The target was the cytotoxic translational repressor of a toxin-antitoxin stability system from Hyphomicrobiales.

Target sequence: MKQVIYLAAAIKSLRKHQSDAARIVAKITIYAETPEAMANNIKKLVGSDEMRLRVGDYRIIFTETENEIIVSRIGPRGSIYE

Starting antibody Fv, numbered sequentially along its heavy (H:) and light (L:) chains: VH: EVQLVESGGGLIQPGGSLRLSCAASGFRFEFYDMSWVRQAPGKGLEWVSVIYIDGDTNYADSVKGRFTISRDNSKNTLYLQMSSLRAEDTAVYYCARLDFGFFRYWGQGTMVTVSS VL: DIQMTQSPFTLSASVGDRVTITCRASQSIGESLNWYQQKPGKAPKLLIYAASYLASGVPSRFSGSESGTDFTLTISSLQPEDFATYYCQQSYSNRYTFGQGTKVEIK

Co-folded model of the target and the binder:
Amino acid sequence: MKQVIYLAAAIKSLRKHQSDAARIVAKITIYAETPEAMANNIKKLVGSDEMRLRVGDYRIIFTETENEIIVSRIGPRGSIYE
Amino acid sequence: EVQLVESGGGLIQPGGSLRLSCAASGFRFEFYDMSWVRQAPGKGLEWVSVIYIDGDTNYADSVKGRFTISRDNSKNTLYLQMSSLRAEDTAVYYCARLDFGFFRYWGQGTMVTVSS
Amino acid sequence: DIQMTQSPFTLSASVGDRVTITCRASQSIGESLNWYQQKPGKAPKLLIYAASYLASGVPSRFSGSESGTDFTLTISSLQPEDFATYYCQQSYSNRYTFGQGTKVEIK
């Protein structure tokens, strides 16, 4: 399975949304372990190498290498898009 | 493959000092919070200390002021400096990697015995 | 600190039994509850994270659930290799705490 790395902005968002953090982290962990289980919640972002994972009202923006999932942003859907 | 290997345990007299080390491999060490968890013989698990990726630390009340957690990201090594040791500090000390709230990987532990 | 109270402290069961272990938090912690298995002489092993999700490689006979501040680990059909001590741990605060443990003994 791929290792999950959270960048500073993602960590800050998880701390801000403490009551939902465990659920968000769990869904990212499931994606790292069994990506097909999250297939309906994944979207490739147009014009970049970034992917989006949907968890309830939250969106997780990440990139993926051979061995790692690198989470750059986490936030509610209304505030996560550029 | 993720590996955590603790060392530095042993027998020490009350009031003594000891430094534990944990050598980490198989992941990018600098991106993970790291923790020490201990277990006295025949007893349950007790969280001891955490060091975050930004360098901030936190301690259980039972060790605050006596133990210092630190890390060296260039050597992929976690440390626990223990001082003013007491008999109740006798335990197996585990190094563990946190995956944002849960202890995903554990070492096999190093035994610290504080006895006269 | 958030206190985690496990019950029972010890239980004895036969192979094939349904086993239930409970963990109660002293305050609301959402889903920030994890379960670990520890066999004698071994390091703990993660079983369940975020109250209900099985860690990779954990048999499907293990499950977790929550209701308010009560969390339950269930083994649907106890196997001989399930002889172990089980711990809950909260991650809601940055001062992590474990329950005192539940020892499961096979009759």

All structures and effects on binding were computed, not measured.

## Round 1: H:Phe102

The sequence containing H:p.Phe102Ser was predicted to bind the target more loosely. This CDR-H3 phenylalanine had only grazed the target's Val25 and Thr29, and serine made no steady contact. The H:Arg97 hydrogen bond to target Gln3 and the H:Arg104 salt bridge to target Glu33 also disappeared, so the ring may have helped position its loop. The edit was dropped.

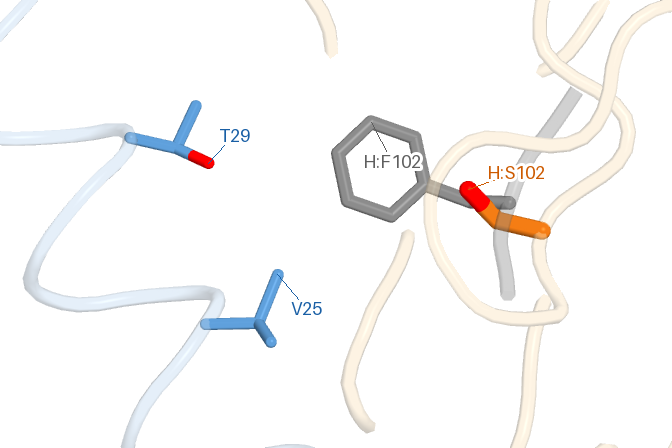
H:p.Phe102Ser beside target Val25 and Thr29, with the old side chain in gray, the new one in orange and target residues in blue. These views use one predicted model apiece and draw its polar contacts as dashes; some don't hold up in repeat predictions, and the text doesn't count them.

## Round 2: H:Arg97 and H:Phe100

With H:p.Arg97Asn and H:p.Phe100Ala together, the variant's modelled grip was far looser than before. Both positions lie in CDR-H3. Asparagine lost the hydrogen bond to target Gln3. Phenylalanine had lain against the target's helical Ile11, Leu14 and Val25, whereas alanine reached only Tyr6 and Val25. New contacts elsewhere with target Gln3 and Leu7 did not compensate. Either shortened side chain could have been responsible, and neither was kept.

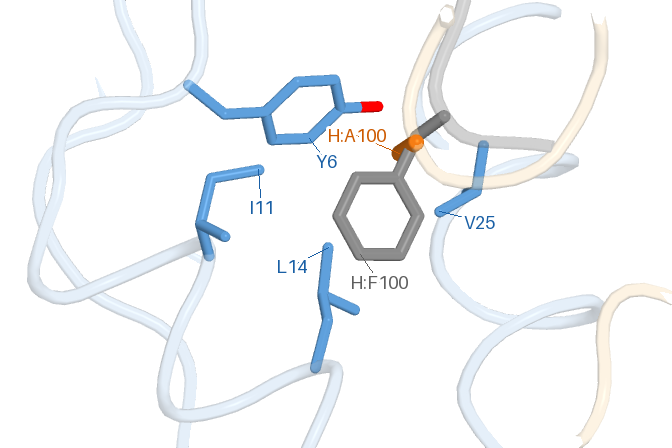
H:p.Phe100Ala with target Tyr6, Ile11, Leu14 and Val25.

## Round 3: H:Arg28

In this binder, H:p.Arg28Gln reduced predicted binding. The CDR-H1 arginine had rested on target Ile5 and formed a salt bridge with target Glu68, both in strands. Glutamine offered only a hydrogen bond to Glu68, suggesting that charge or reach mattered here. New polar contacts, from H:Asp54 to target Arg15 and from L:Tyr53 to target Lys27, did not offset the loss. Arginine stayed.

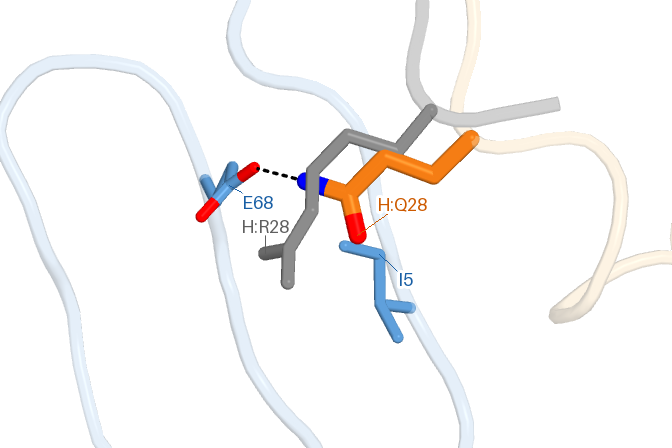
H:p.Arg28Gln with target Ile5 and Glu68.

## Round 4: L:Ser52 and L:Tyr53

With the parent sequence as the baseline, L:p.Ser52Lys and L:p.Tyr53Ile sharply lowered predicted affinity. In CDR-L2, serine had made no steady contact, while tyrosine had covered the target's helical Ala26 and Ile30. The variant could not be placed reliably on the target, so its contacts offered no explanation. Both edits were discarded.

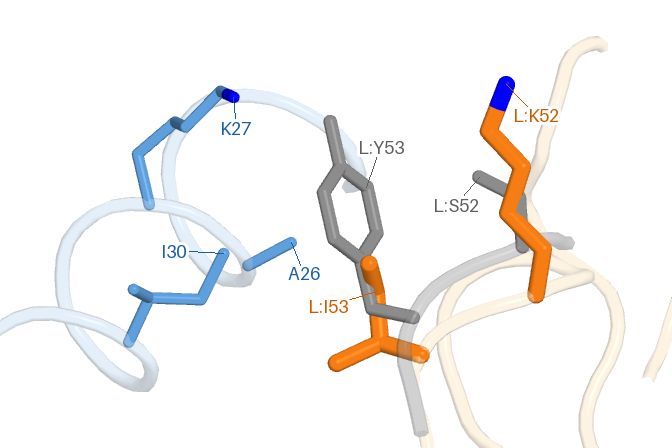
L:p.Tyr53Ile and L:p.Ser52Lys with target Ala26, Lys27 and Ile30.

## Round 5: L:Gly30

The sequence containing L:p.Gly30Ser was predicted to bind more tightly. Glycine in CDR-L1 had made no lasting contact. Serine sat against target Ser19 and hydrogen-bonded to its backbone, a plausible source of the gain, since a small hydroxyl group can satisfy an exposed backbone group without crowding it. The two polar contacts gained in round 3 also appeared. This variant became the parent sequence.

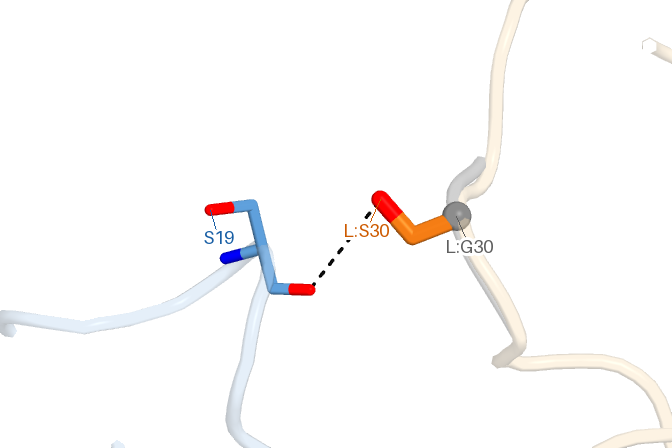
L:p.Gly30Ser with target Ser19.

## Round 6: L:Tyr92

The L:p.Tyr92Trp variant's computed grip was tighter than before. This CDR-L3 position kept its backbone hydrogen bond and packing with target Gln18, and the larger ring extended onto target Ser19. The broader coverage probably helped, even though the polar contacts with target Arg15 and Lys27 vanished. The edit was carried forward.

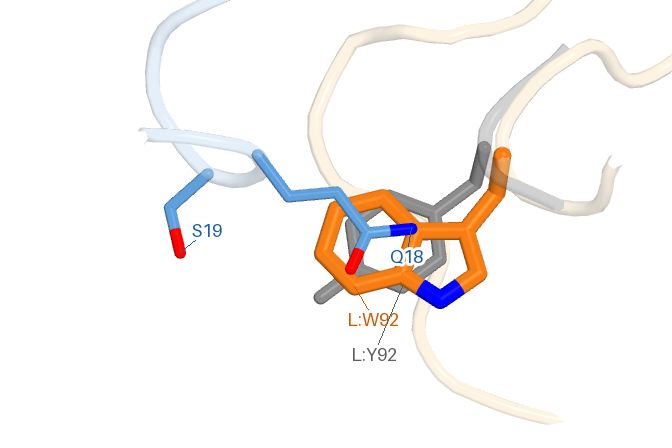
L:p.Tyr92Trp with target Gln18 and Ser19.

## Round 7: H:Gly101 and L:Glu31

In this binder, H:p.Gly101Leu and L:p.Glu31Ala greatly boosted predicted binding. Where glycine in CDR-H3 had made no steady contact, leucine settled on target Ala22 and Val25, a nonpolar helical surface suited to its side chain. In CDR-L1, glutamate had skimmed target Ser19, Ala22 and Arg23, and alanine merely brushed Ala22.

Elsewhere, H:Phe31 gained contact with target Leu7, H:Phe102 with target Thr29, and L:Tyr49 with target Glu33 through a hydrogen bond, while H:Phe100 left target Ile11. Burying more nonpolar surface was a likely explanation, but the two edits' shares could not be separated. Both entered the parent sequence.

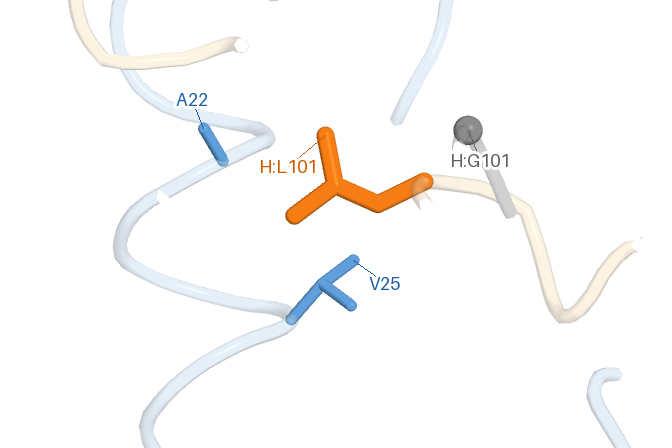
H:p.Gly101Leu with target Ala22 and Val25.

## Round 8: H:Leu101

Relative to the parent sequence, H:p.Leu101Met kept predicted affinity near baseline. Methionine covered the same target residues, Ala22 and Val25, suggesting that another nonpolar side chain of similar size could do the job. Leucine was retained.

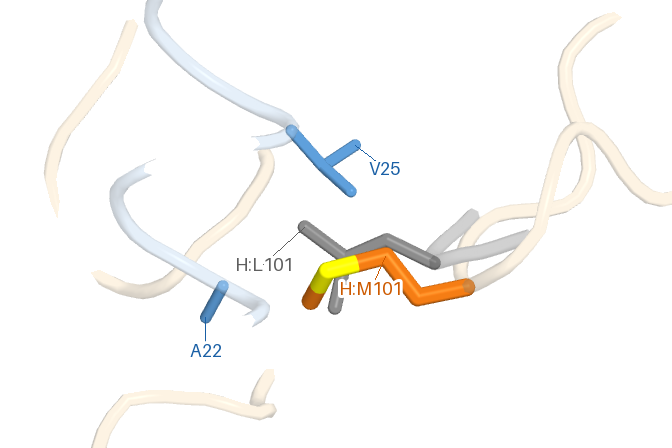
H:p.Leu101Met with target Ala22 and Val25.

## Round 9: H:Ile53 and H:Asp99

The sequence containing H:p.Ile53Glu and H:p.Asp99Ile was predicted to bind much more loosely. Isoleucine in CDR-H2 had packed against target Ile11, which glutamate hardly reached. In CDR-H3, aspartate had grazed target Val25, whereas isoleucine leaned on target Val4 and Tyr6. The light chain gained contacts with target Arg23, but those made with Leu7, Thr29 and Glu33 in round 7 were lost. A charge beside nonpolar Ile11 may have been costly, as may a shift in the binder's seating. Neither edit was kept.

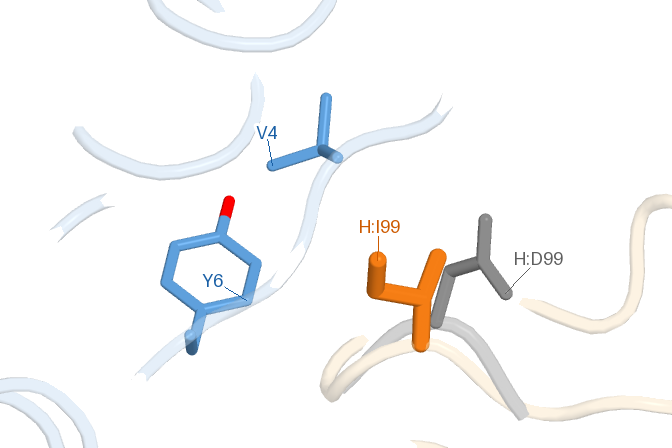
H:p.Asp99Ile with target Val4 and Tyr6.

## Round 10: H:Arg28 and H:Tyr32

With H:p.Arg28Ala and H:p.Tyr32Arg, the variant's modelled grip was far looser than before. Alanine gave up the salt bridge to target Glu68 and only brushed target Ile5. Arginine at H:32, also in CDR-H1, kept the hydrogen bond to the backbone of target Val4 and added one to target Gln3, but lost the ring's packing on Val4 and Ile5. Contacts with target Met1, Thr29 and Glu33 were lost elsewhere. The result agreed with round 3 on the value of H:Arg28, without isolating it. Both edits were dropped.

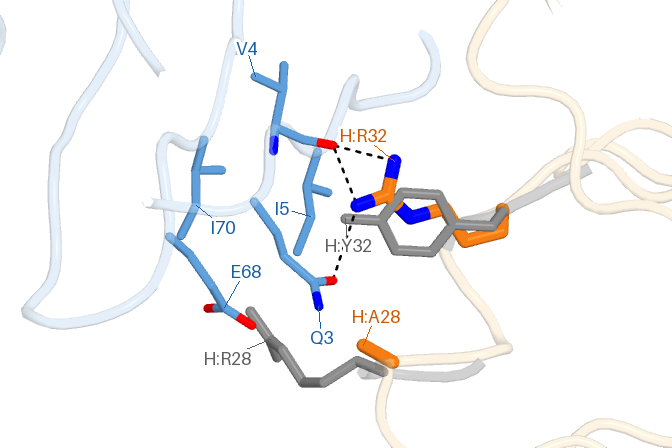
H:p.Tyr32Arg and H:p.Arg28Ala with target Gln3, Val4, Ile5, Glu68 and Ile70.

## Round 11: H:Asp99

In this binder, H:p.Asp99Asn did not appreciably alter predicted binding. Asparagine rested on target Tyr6 instead of grazing target Val25. Meanwhile H:Phe100 gained target Ala21 and H:Ile53 lost target Ile11. The negative charge at H:99 thus seemed dispensable, but removing it brought no advantage, and aspartate stayed.

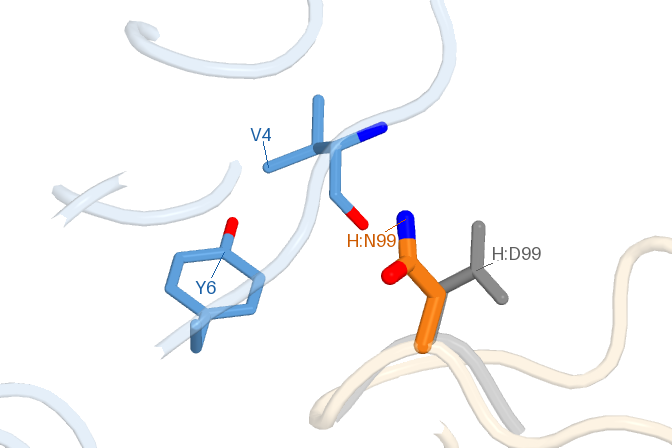
H:p.Asp99Asn with target Val4 and Tyr6.

## Round 12: H:Leu101

Against the parent sequence, H:p.Leu101Val lowered predicted affinity. Valine held on to target Val25 but no longer reached target Ala22, and new light-chain contacts with target Arg23 and Lys27 did not make up the difference. Since leucine and methionine both spanned Ala22 and Val25, this position appeared to need length as well as nonpolar character. Leucine remained.

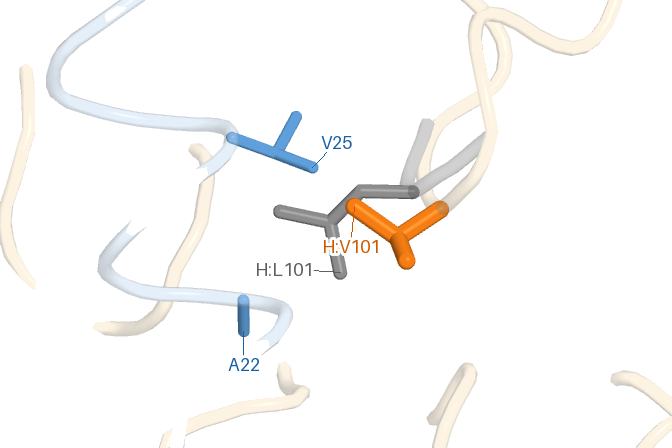
H:p.Leu101Val with target Ala22 and Val25.

## Round 13: L:Tyr53

The sequence containing L:p.Tyr53His was predicted to bind about as tightly as before. Histidine lay over target Ala26 and Ile30 just as tyrosine had, so a smaller flat ring apparently sufficed. The parent sequence was unchanged.

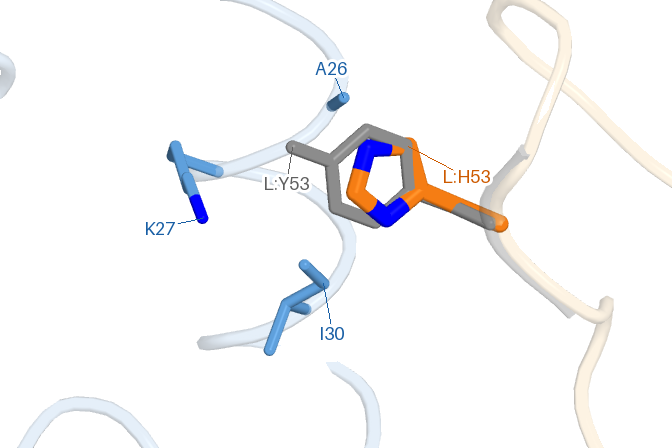
L:p.Tyr53His with target Ala26, Lys27 and Ile30.

## Round 14: H:Tyr32 and L:Tyr49

With H:p.Tyr32His and L:p.Tyr49Met, the variant's computed grip was neither clearly tighter nor looser. Histidine lost the hydrogen bond to the backbone of target Val4 and only skimmed Val4 and Ile5. Methionine, at a framework position, preserved packing on target Ala26 and Thr29 but lost the hydrogen bond to target Glu33. Nonpolar contacts shifted too, with H:Phe100 regaining target Ile11 and H:Leu101 moving from target Val25 to Ala21. Gains may have balanced losses, and neither hydrogen bond looked essential. Neither edit was adopted.

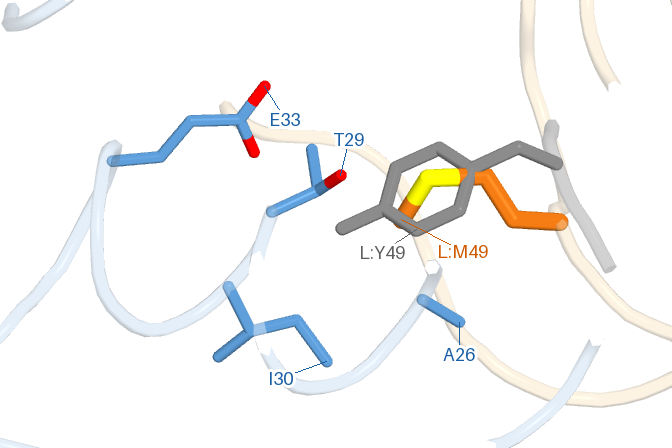
L:p.Tyr49Met with target Ala26, Thr29, Ile30 and Glu33.

## Round 15: L:Tyr53

In this binder, L:p.Tyr53Trp left predicted binding about the same. Tryptophan covered target Ala26 and Ile30 and also reached target Lys27, without evident benefit. Rings of different sizes therefore seemed interchangeable here, and tyrosine stayed.

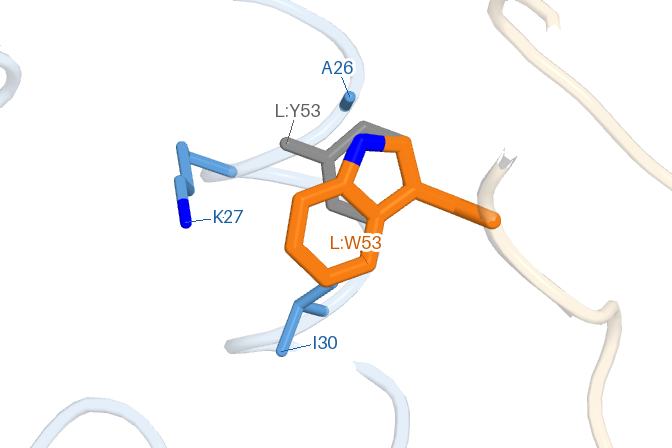
L:p.Tyr53Trp with target Ala26, Lys27 and Ile30.

## Round 16: H:Arg97 and H:Asp99

With the parent sequence as the reference, H:p.Arg97Lys and H:p.Asp99Glu kept predicted affinity near baseline. Both edits conserved charge. Lysine maintained the hydrogen bond to target Gln3 that asparagine had lost in round 2, probably because it was long enough. Glutamate only grazed target Gln3 and Val25. Neither edit was carried forward.

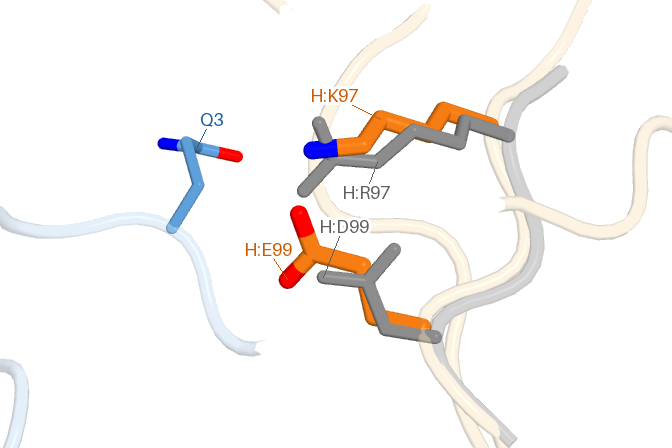
H:p.Arg97Lys and H:p.Asp99Glu with target Gln3.

## The final design

The best design came from round 7 and carried L:p.Gly30Ser, L:p.Tyr92Trp, H:p.Gly101Leu and L:p.Glu31Ala. It was predicted to bind far more tightly than the starting antibody, with a confidently modelled interface.

Final sequence: VH: EVQLVESGGGLIQPGGSLRLSCAASGFRFEFYDMSWVRQAPGKGLEWVSVIYIDGDTNYADSVKGRFTISRDNSKNTLYLQMSSLRAEDTAVYYCARLDFLFFRYWGQGTMVTVSS VL: DIQMTQSPFTLSASVGDRVTITCRASQSISASLNWYQQKPGKAPKLLIYAASYLASGVPSRFSGSESGTDFTLTISSLQPEDFATYYCQQSWSNRYTFGQGTKVEIK

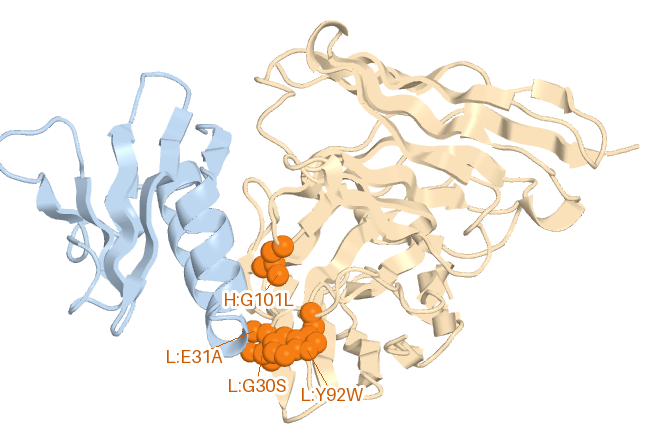
The whole final complex, with the target in pale blue, the binder in pale orange and the side chains that differ from the start as orange spheres.

On the target's helical face, the predictions favored nonpolar coverage: leucine or methionine at H:101 across Ala22 and Val25, phenylalanine at H:102 by Thr29, and an aromatic ring at L:53 over Ala26 and Ile30. H:Phe100, against target Tyr6, Leu14 and Val25, and H:Ile53, against target Ile11, also looked worth keeping, although each was replaced only alongside another edit. Near target Gln18 and Ser19, the preference was for a small hydrogen-bonding side chain at L:30 and a broad ring at L:92.

Along the target's strands, the predictions favored arginine at H:28 opposite Glu68. A long basic side chain at H:97 by Gln3 and a ring at H:32 by Val4 and Ile5 were supported less directly, and H:99 tolerated aspartate, asparagine or glutamate.

The predictions argued against shrinking the CDR-H3 nonpolar side chains or removing the charge at H:28. On the weaker evidence of paired edits, they also discouraged a charge beside target Ile11 and the lysine-isoleucine combination at L:52 and L:53.